The target is a Trm112 family protein from a Dadabacteria bacterium: MIDKELLEILVCPETGEPLEEAGREIIDRLNELVEIGTLVDRSGERVSEKIEGGLICRGGKYLYPVRENIPILLIENSIPAA

The starting binder is a nanobody: QVQLAETGGGLVQPGGARTLSCAASESIDSFMYMGWYRQAPGKPRELVAEINTYDNSHYGDSLKGRFTISRDNAANTVNLQMNNLAPEDTALYYCNAFRIEGTELAQYWGQGTQVTVSS

Structure prediction before any mutation:
């Protein structure tokens, strides 16, 4: 779980907008895709490790993974949200 | 309300081919992923293929090389070309789409179309 104080200062690297934590159902669905080998990030690479959470731009098109309480705020590693 | 409609199912002989089509009531570009799942009686549902809006596609491990998923933006459909069909491909095939709405998951399923490969 991401520290709330950290979350308040983080911004989307693409848009500069605030980030919000993804709901658990999203993370569970994405991890199902990870498990069966079908989740792909924006660079076209398969996401091979489960994620512990995700950060979404308000109204944004991408989810940024969180692993070991560390947000992966790299555009190429974001997961397309639509 | 998002609606997904599958077509193209039916009876096919072993070694035959089929194309399944999933029409969506909204732009197919509005979903994070669209894809095809299948379920045979008494078995768990399994991924067949899925594709995102950037044309990144993935296939279930046992289906490599025989099935191809594609997007047709003009028709607003996601299509599954199935070749060299075998009896083990007999299943109900479902179209699936999902996207993130706010911070929550929105997931949509079609009614399914039956593909039966006779022996």

The site centers on a target helix carrying E25, I26, R29, L30, E32, L33 and I36. Around it lie strand residues E20, E21 and I56, and loop residues A22, G23, T38 to V40 and the terminal P80 to A82. The nanobody lays CDR3 against the helix and nearby strands, while CDR1 and CDR2 reach the loops. Residues are numbered sequentially along each chain. All structures and binding effects here come from computation, not experiment.

The starting nanobody is the parent sequence until a design improves on it. The first design changes F to Y at position 31 and Y to R at position 33, in CDR1. F31 has no steady target contact, while Y33 rests on the target's L39. Predicted binding is reduced, and no reliable pose emerges. A charged arginine may be a poor neighbor for that leucine.

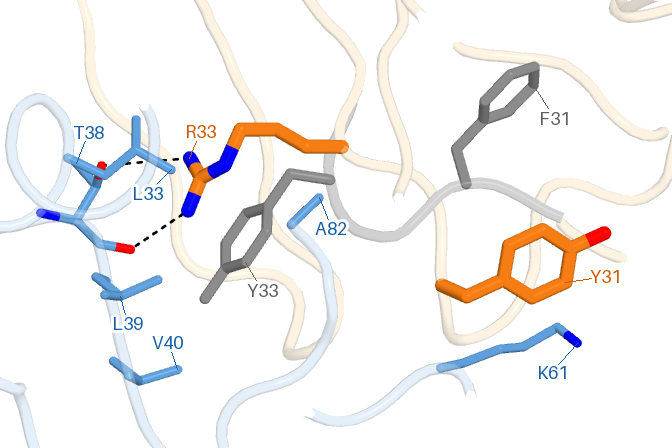
Y to R at position 33 and F to Y at position 31 near target L33, T38, L39 and V40, with old side chains gray, new ones orange and target residues blue. The close-ups each come from a single predicted structure, whose polar contacts are dashed; the discussion ignores those that don't recur across predictions.

The next design changes M to Q at position 32 and Y to F at position 33. M32 touches the target's L30, P80 and A81, and Y33 touches its L39. This design is predicted to bind much more weakly, with an uncertain placement. Glutamine is close to methionine in size, but its polar amide probably suits this nonpolar patch poorly.

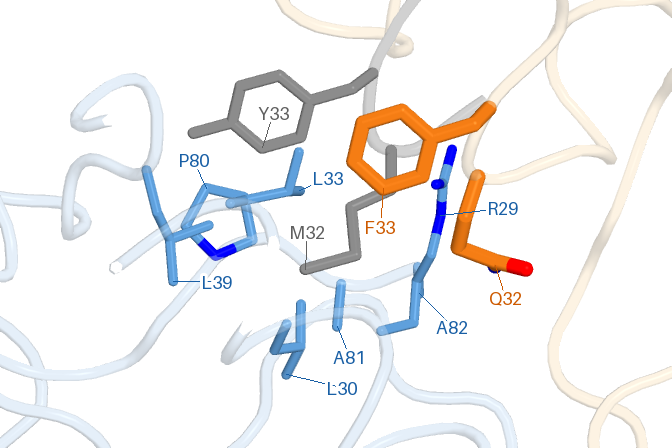
M to Q at position 32 and Y to F at position 33, near target L30, L39, P80 and A81.

In CDR3, R to Y at position 99 is paired with L to R at position 105. R99 only grazes the target's A81, whereas L105 lies against helix residues E25, I26 and R29. The predicted effect is strongly negative, and the complex cannot be modelled with confidence. Arginine at 105 might pair with E25, but it would also bring a positive charge close to R29.

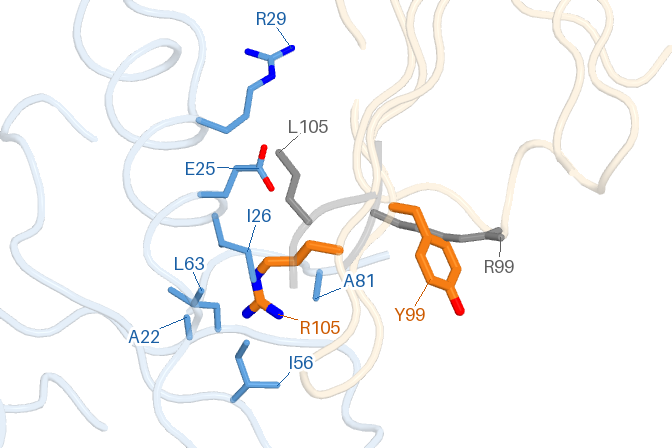
L to R at position 105 and R to Y at position 99, overlaid on the parent's pose near target E25, I26, R29 and A81.

Another design combines T to I at position 53, which has no lasting target contact, with L to N at position 105, on the helix. The pair is expected to hurt binding badly. No dependable pose is found, perhaps because the shorter, polar asparagine cannot cover the target's I26 as leucine does.

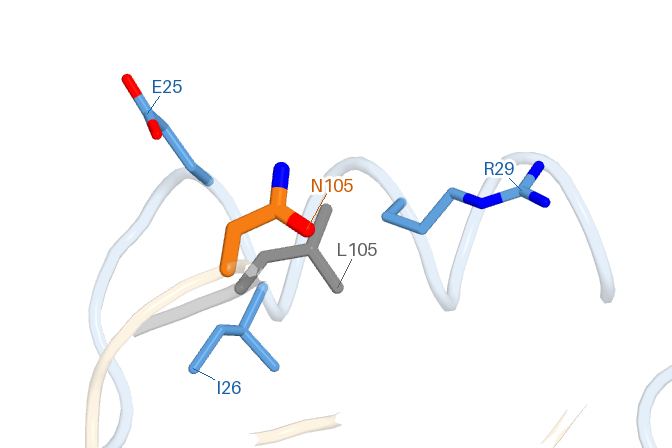
L to N at position 105, beside target E25, I26 and R29.

Three mutations come together next: E to Y at position 50, I to A at position 100 and G to L at position 102. E50 brushes the target's L33 and T38, and G102 brushes its I56. I100 nestles among target I26, I56 and A81 and forms a backbone hydrogen bond with A81. Predicted binding is greatly reduced, and the pose is unresolved. Alanine would leave much of that hydrophobic space empty, though either added bulky residue could also interfere.

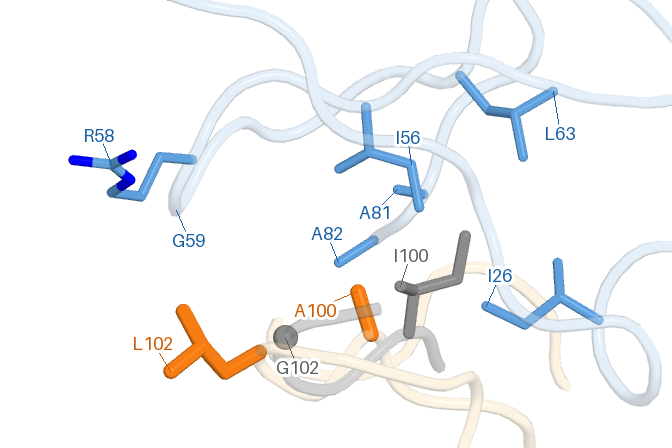
I to A at position 100 and G to L at position 102, overlaid on the parent's pose near target I26, I56 and A81.

In CDR2, a design changes Y to I at position 54 and N to P at position 56. Y54 sits against the target's P80, and N56 against its V40. The design is predicted to bind more tightly and becomes the parent sequence. I54 still touches P80, while P56 has no steady contact. The contacts do not explain the gain, although proline may stiffen the loop in a useful shape.

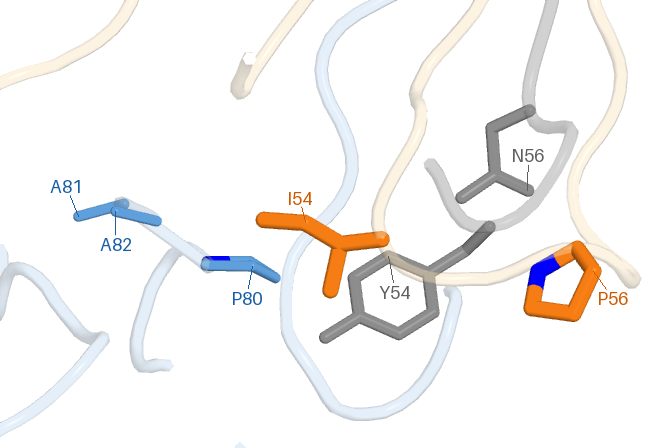
Y to I at position 54 and N to P at position 56, with the old binder overlaid on the new pose near target P80, A81 and A82.

On this parent, I to V at position 100 comes with G to S at position 102. I100 contacts the target's I26, I56 and A81, and G102 skims I56. The mutations are predicted to impair binding severely. V100 keeps I26 and A81 and makes the backbone bond to A81, but does not reach I56, which S102 only skims. The missing methyl group may matter, or the turn may need glycine's flexibility.

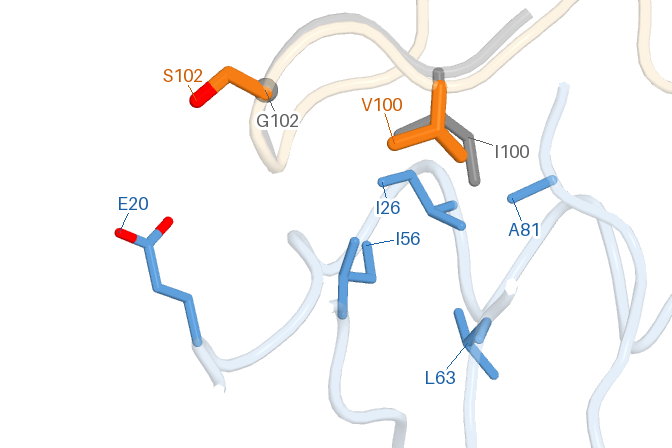
I to V at position 100 and G to S at position 102, near target I26, I56 and A81.

The following design changes F to I at position 98 and G to L at position 102. F98 lies on the target's R29 and L33, and G102 has little contact. Much weaker binding is predicted, without a trustworthy pose. A flat aromatic ring can rest against both arginine and leucine, which branched isoleucine may do less well.

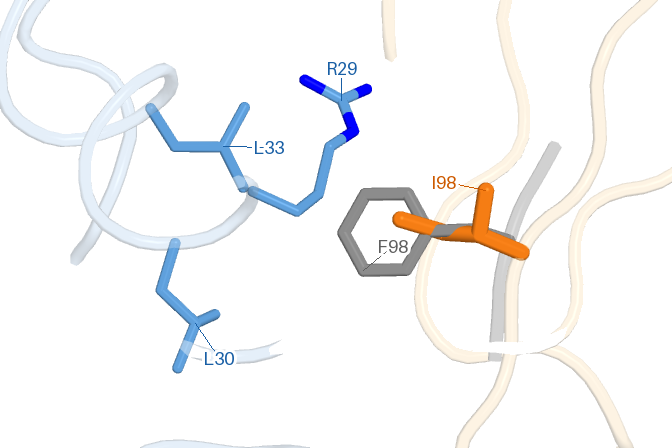
F to I at position 98, beside target R29, L30 and L33.

F to Q at position 98 and L to F at position 105 together alter two residues that lie on the target helix, both touching R29. The predicted effect is large and negative, and the binder's position is left in doubt. Glutamine gives up the ring's nonpolar surface, and phenylalanine may be too bulky for leucine's place.

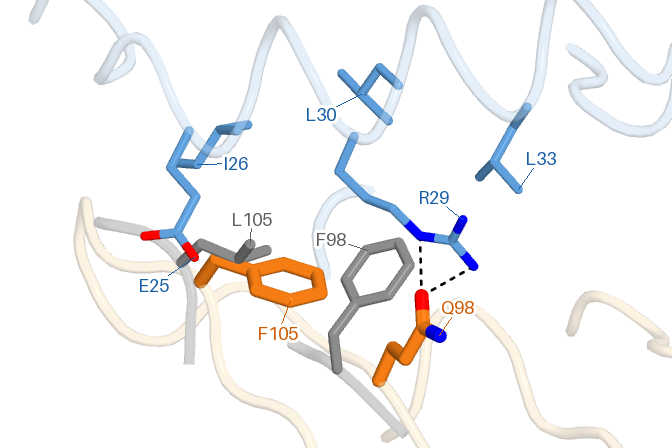
L to F at position 105 and F to Q at position 98, along target E25, I26, R29 and L33.

Next, F to H at position 98, over the target's R29 and L33, accompanies E to Y at position 104, which grazes its G23 and I26. This design is predicted to bind far more weakly and yields no convincing pose. Histidine keeps a ring, but a smaller, more polar one, suggesting that hydrophobic surface matters here.

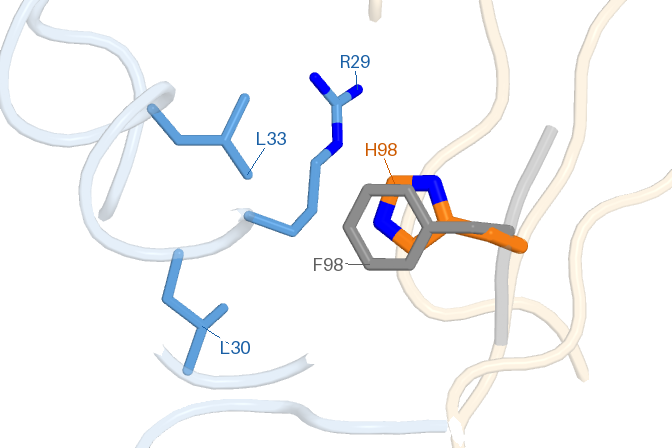
F to H at position 98, facing target R29, L30 and L33.

A further design changes N to F at position 52 and L to I at position 105. N52 is in marginal contact with the target's V40, and L105 spans E25, I26 and R29. Predicted binding is sharply reduced. F52 gains packing against target L39 and V40, but I105 keeps only E25 and R29. Leucine and isoleucine are isomers, so side-chain shape may decide whether I26 is reached.

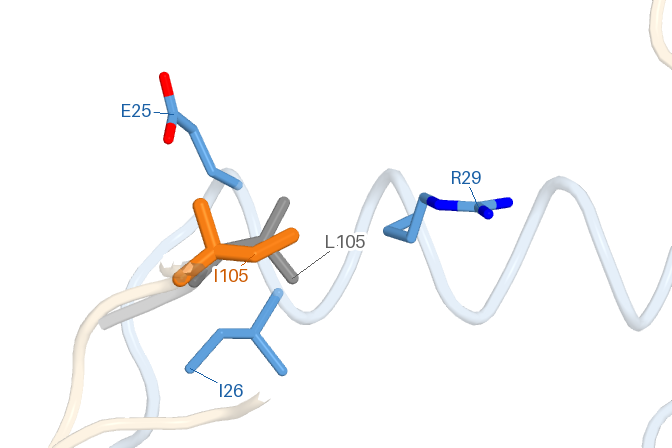
L to I at position 105, against target E25, I26 and R29.

I to K at position 54 is then tried with T to G at position 103. I54 touches the target's P80, while T103 touches its E20 and forms a backbone hydrogen bond with G23. The combination is expected to hurt binding. K54 hydrogen-bonds to the backbone of target A82, and binder Y37 gains a bond to target E32. However, G103 loses both of threonine's contacts and just grazes I26, while binder M32 loses target L30 and binder L105 loses target I26. Glycine probably loosens CDR3.

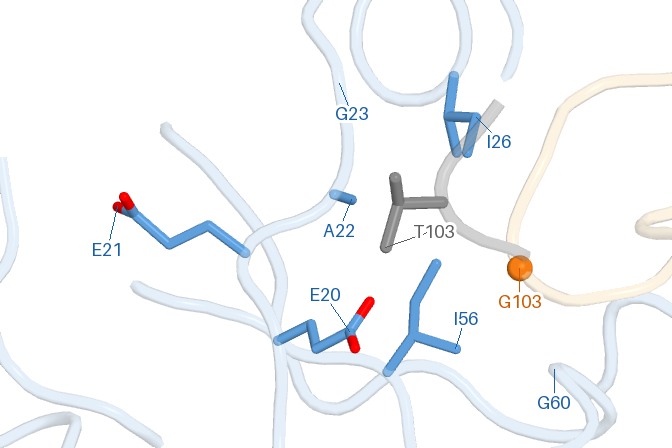
T to G at position 103, near target E20, G23 and I26.

Another pair is I to L at position 100, among the target's I26, I56 and A81, and T to Y at position 103, beside its E20 and G23. It is predicted to impair binding heavily, and no pose is well supported. Both old residues branch at the first side-chain carbon and neither replacement does, which may change the loop's fit.

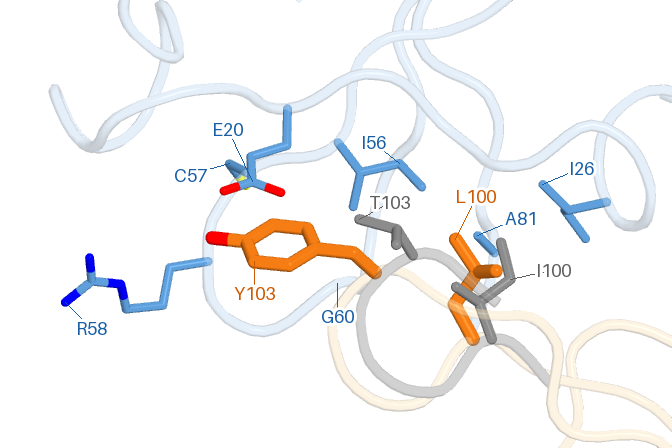
T to Y at position 103 and I to L at position 100, near target E20, I26, I56 and A81.

One design brings together Y to F at position 33, T to N at position 103 and L to Y at position 105. In this parent, Y33 rests on the target's L33, T103 meets E20 and G23, and L105 covers the helix. The predicted effect is strongly negative. With no credible pose the cause is unclear, though tyrosine may crowd the helix.

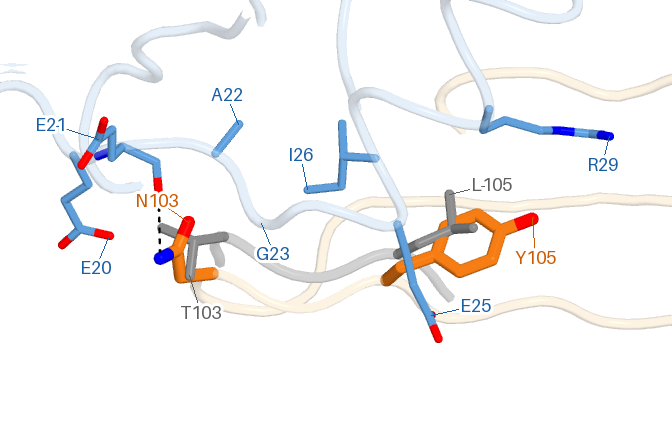
T to N at position 103 and L to Y at position 105, near target E20, G23, I26 and R29.

The next mutations are M to L at position 32 and T to V at position 103. M32 now touches the target's L30 and A81, and T103 has its E20 contact and G23 bond. Predicted binding is improved, making this the parent sequence. L32 meets target P80, A81 and A82. V103 keeps the backbone bond and packs against E20, E21 and A22. Binder Y37 gains a hydrogen bond to target E32, while I54 leaves P80. Valine keeps threonine's shape but swaps a hydroxyl for a methyl, which may pack better, though L32 could equally account for the gain.

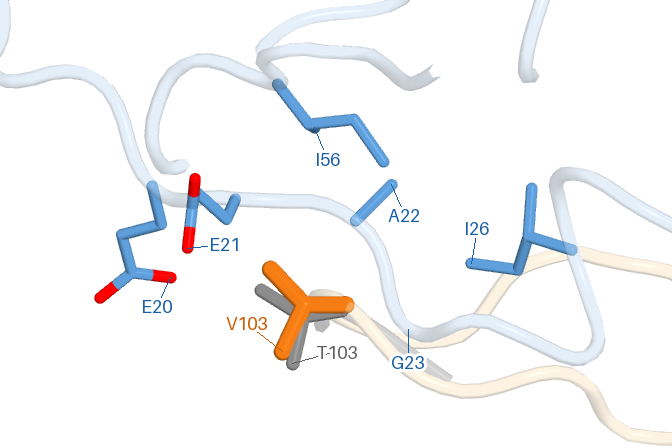
T to V at position 103, beside target E20, E21, A22 and G23.

From there, a design changes I to Y at position 54 and V to G at position 103. I54 now touches the target's A82, and V103 lies along E20 to G23. Binding is predicted to be much weaker, with no reliable pose. Losing valine's packing is a plausible cause, although the restored tyrosine may contribute.

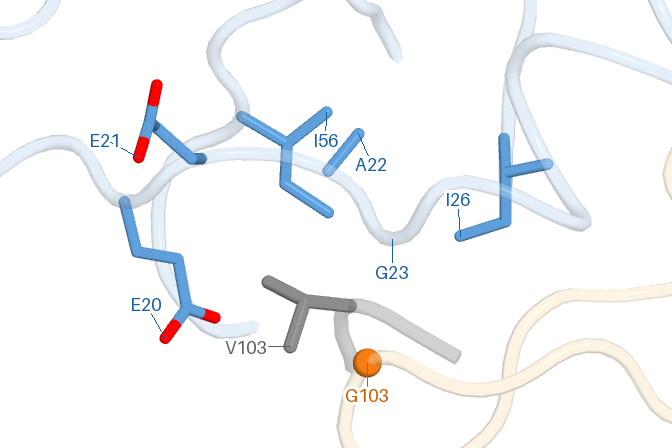
V to G at position 103, near target E20, E21, A22 and G23.

The following design has I to L at position 54, I to Y at position 100 and V to T at position 103. The old residues contact the target at A82, at I26 and A81, and at E20 to G23, respectively. These mutations are expected to hurt considerably, and the placement is uncertain. Earlier parents accommodate threonine at 103, so the large tyrosine at 100 is a likelier culprit.

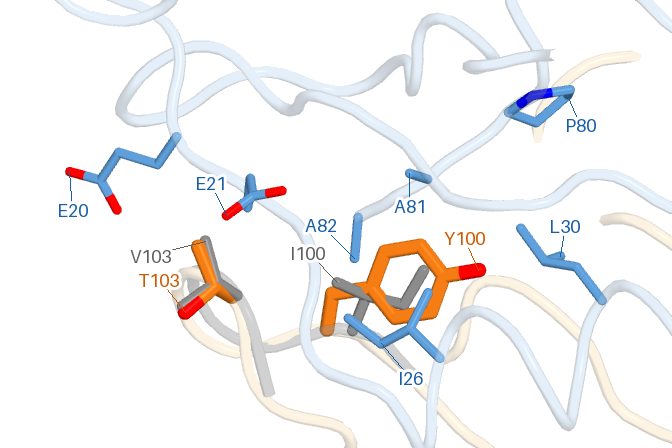
V to T at position 103 and I to Y at position 100, near target E20, E21, I26 and A81.

Next come T to V at position 53, I to R at position 54 and E to R at position 104. T53 has no steady contact, I54 touches the target's A82, and E104 grazes I26. The design is predicted to bind more tightly and takes over as the parent sequence. R54 hydrogen-bonds to the backbone of A82, while V53 and R104 add no contacts. In the framework, D61 loses target T38 and a salt bridge to target R46, and L63 loses target I36. Added positive charge may suit this acidic target, but no single mutation can be credited.

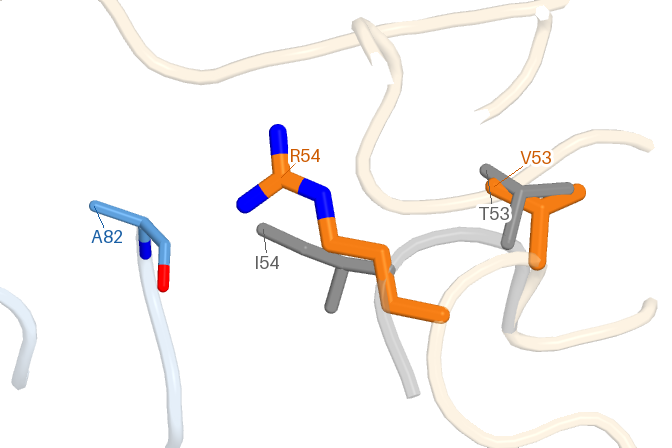
I to R at position 54 and T to V at position 53, near target A82.

V to G at position 103 is then combined with R to E at position 104. V103 runs along the target's E20 to G23, and R104 only brushes I26. The predicted effect is negative. G103 loses the packing and backbone bond, both new residues merely skim I26, and binder L105 loses its contact with I26. Glycine again appears to loosen the loop, and the charge reversal may add to the cost.

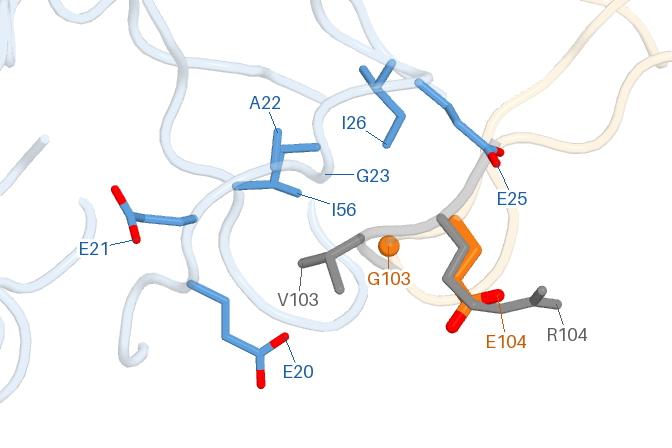
V to G at position 103 and R to E at position 104, near target E20, G23, E25 and I26.

The best design carries L32, V53, R54, P56, V103 and R104. It has a confidently modelled interface and is predicted to bind far more tightly than the start: QVQLAETGGGLVQPGGARTLSCAASESIDSFLYMGWYRQAPGKPRELVAEINVRDPSHYGDSLKGRFTISRDNAANTVNLQMNNLAPEDTALYYCNAFRIEGVRLAQYWGQGTQVTVSS

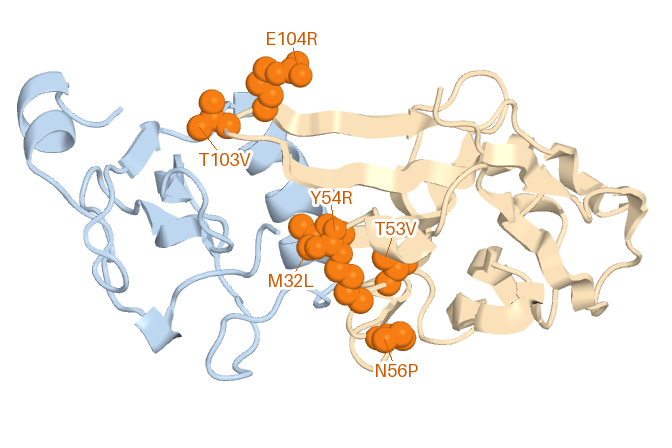
The whole final complex, with the target pale blue, the binder pale orange and the side chains that differ from the start as orange spheres.

For this target, the predictions favor a closely fitted hydrophobic CDR3: F98 on the target's R29 and L33, I100 between I26 and A81, and L105 across E25, I26 and R29. Position 103 appears to suit a small branched residue, such as valine, that packs along target E20 to A22 and keeps the backbone bond to G23. Polar partners surround the target's R29 in the final model: binder E50 forms a salt bridge, and Y37, N96 and Q107 form hydrogen bonds. At the edges, the favored design has nonpolar L32 on target A81, Y33 on target L33, and R54 donating a hydrogen bond to the backbone of A82.

The predictions argue against glycine at 103 and against replacing Y33, F98, I100, G102 or L105, even conservatively. Because every design changes several residues at once, these preferences rest on recurring patterns rather than on isolated mutations.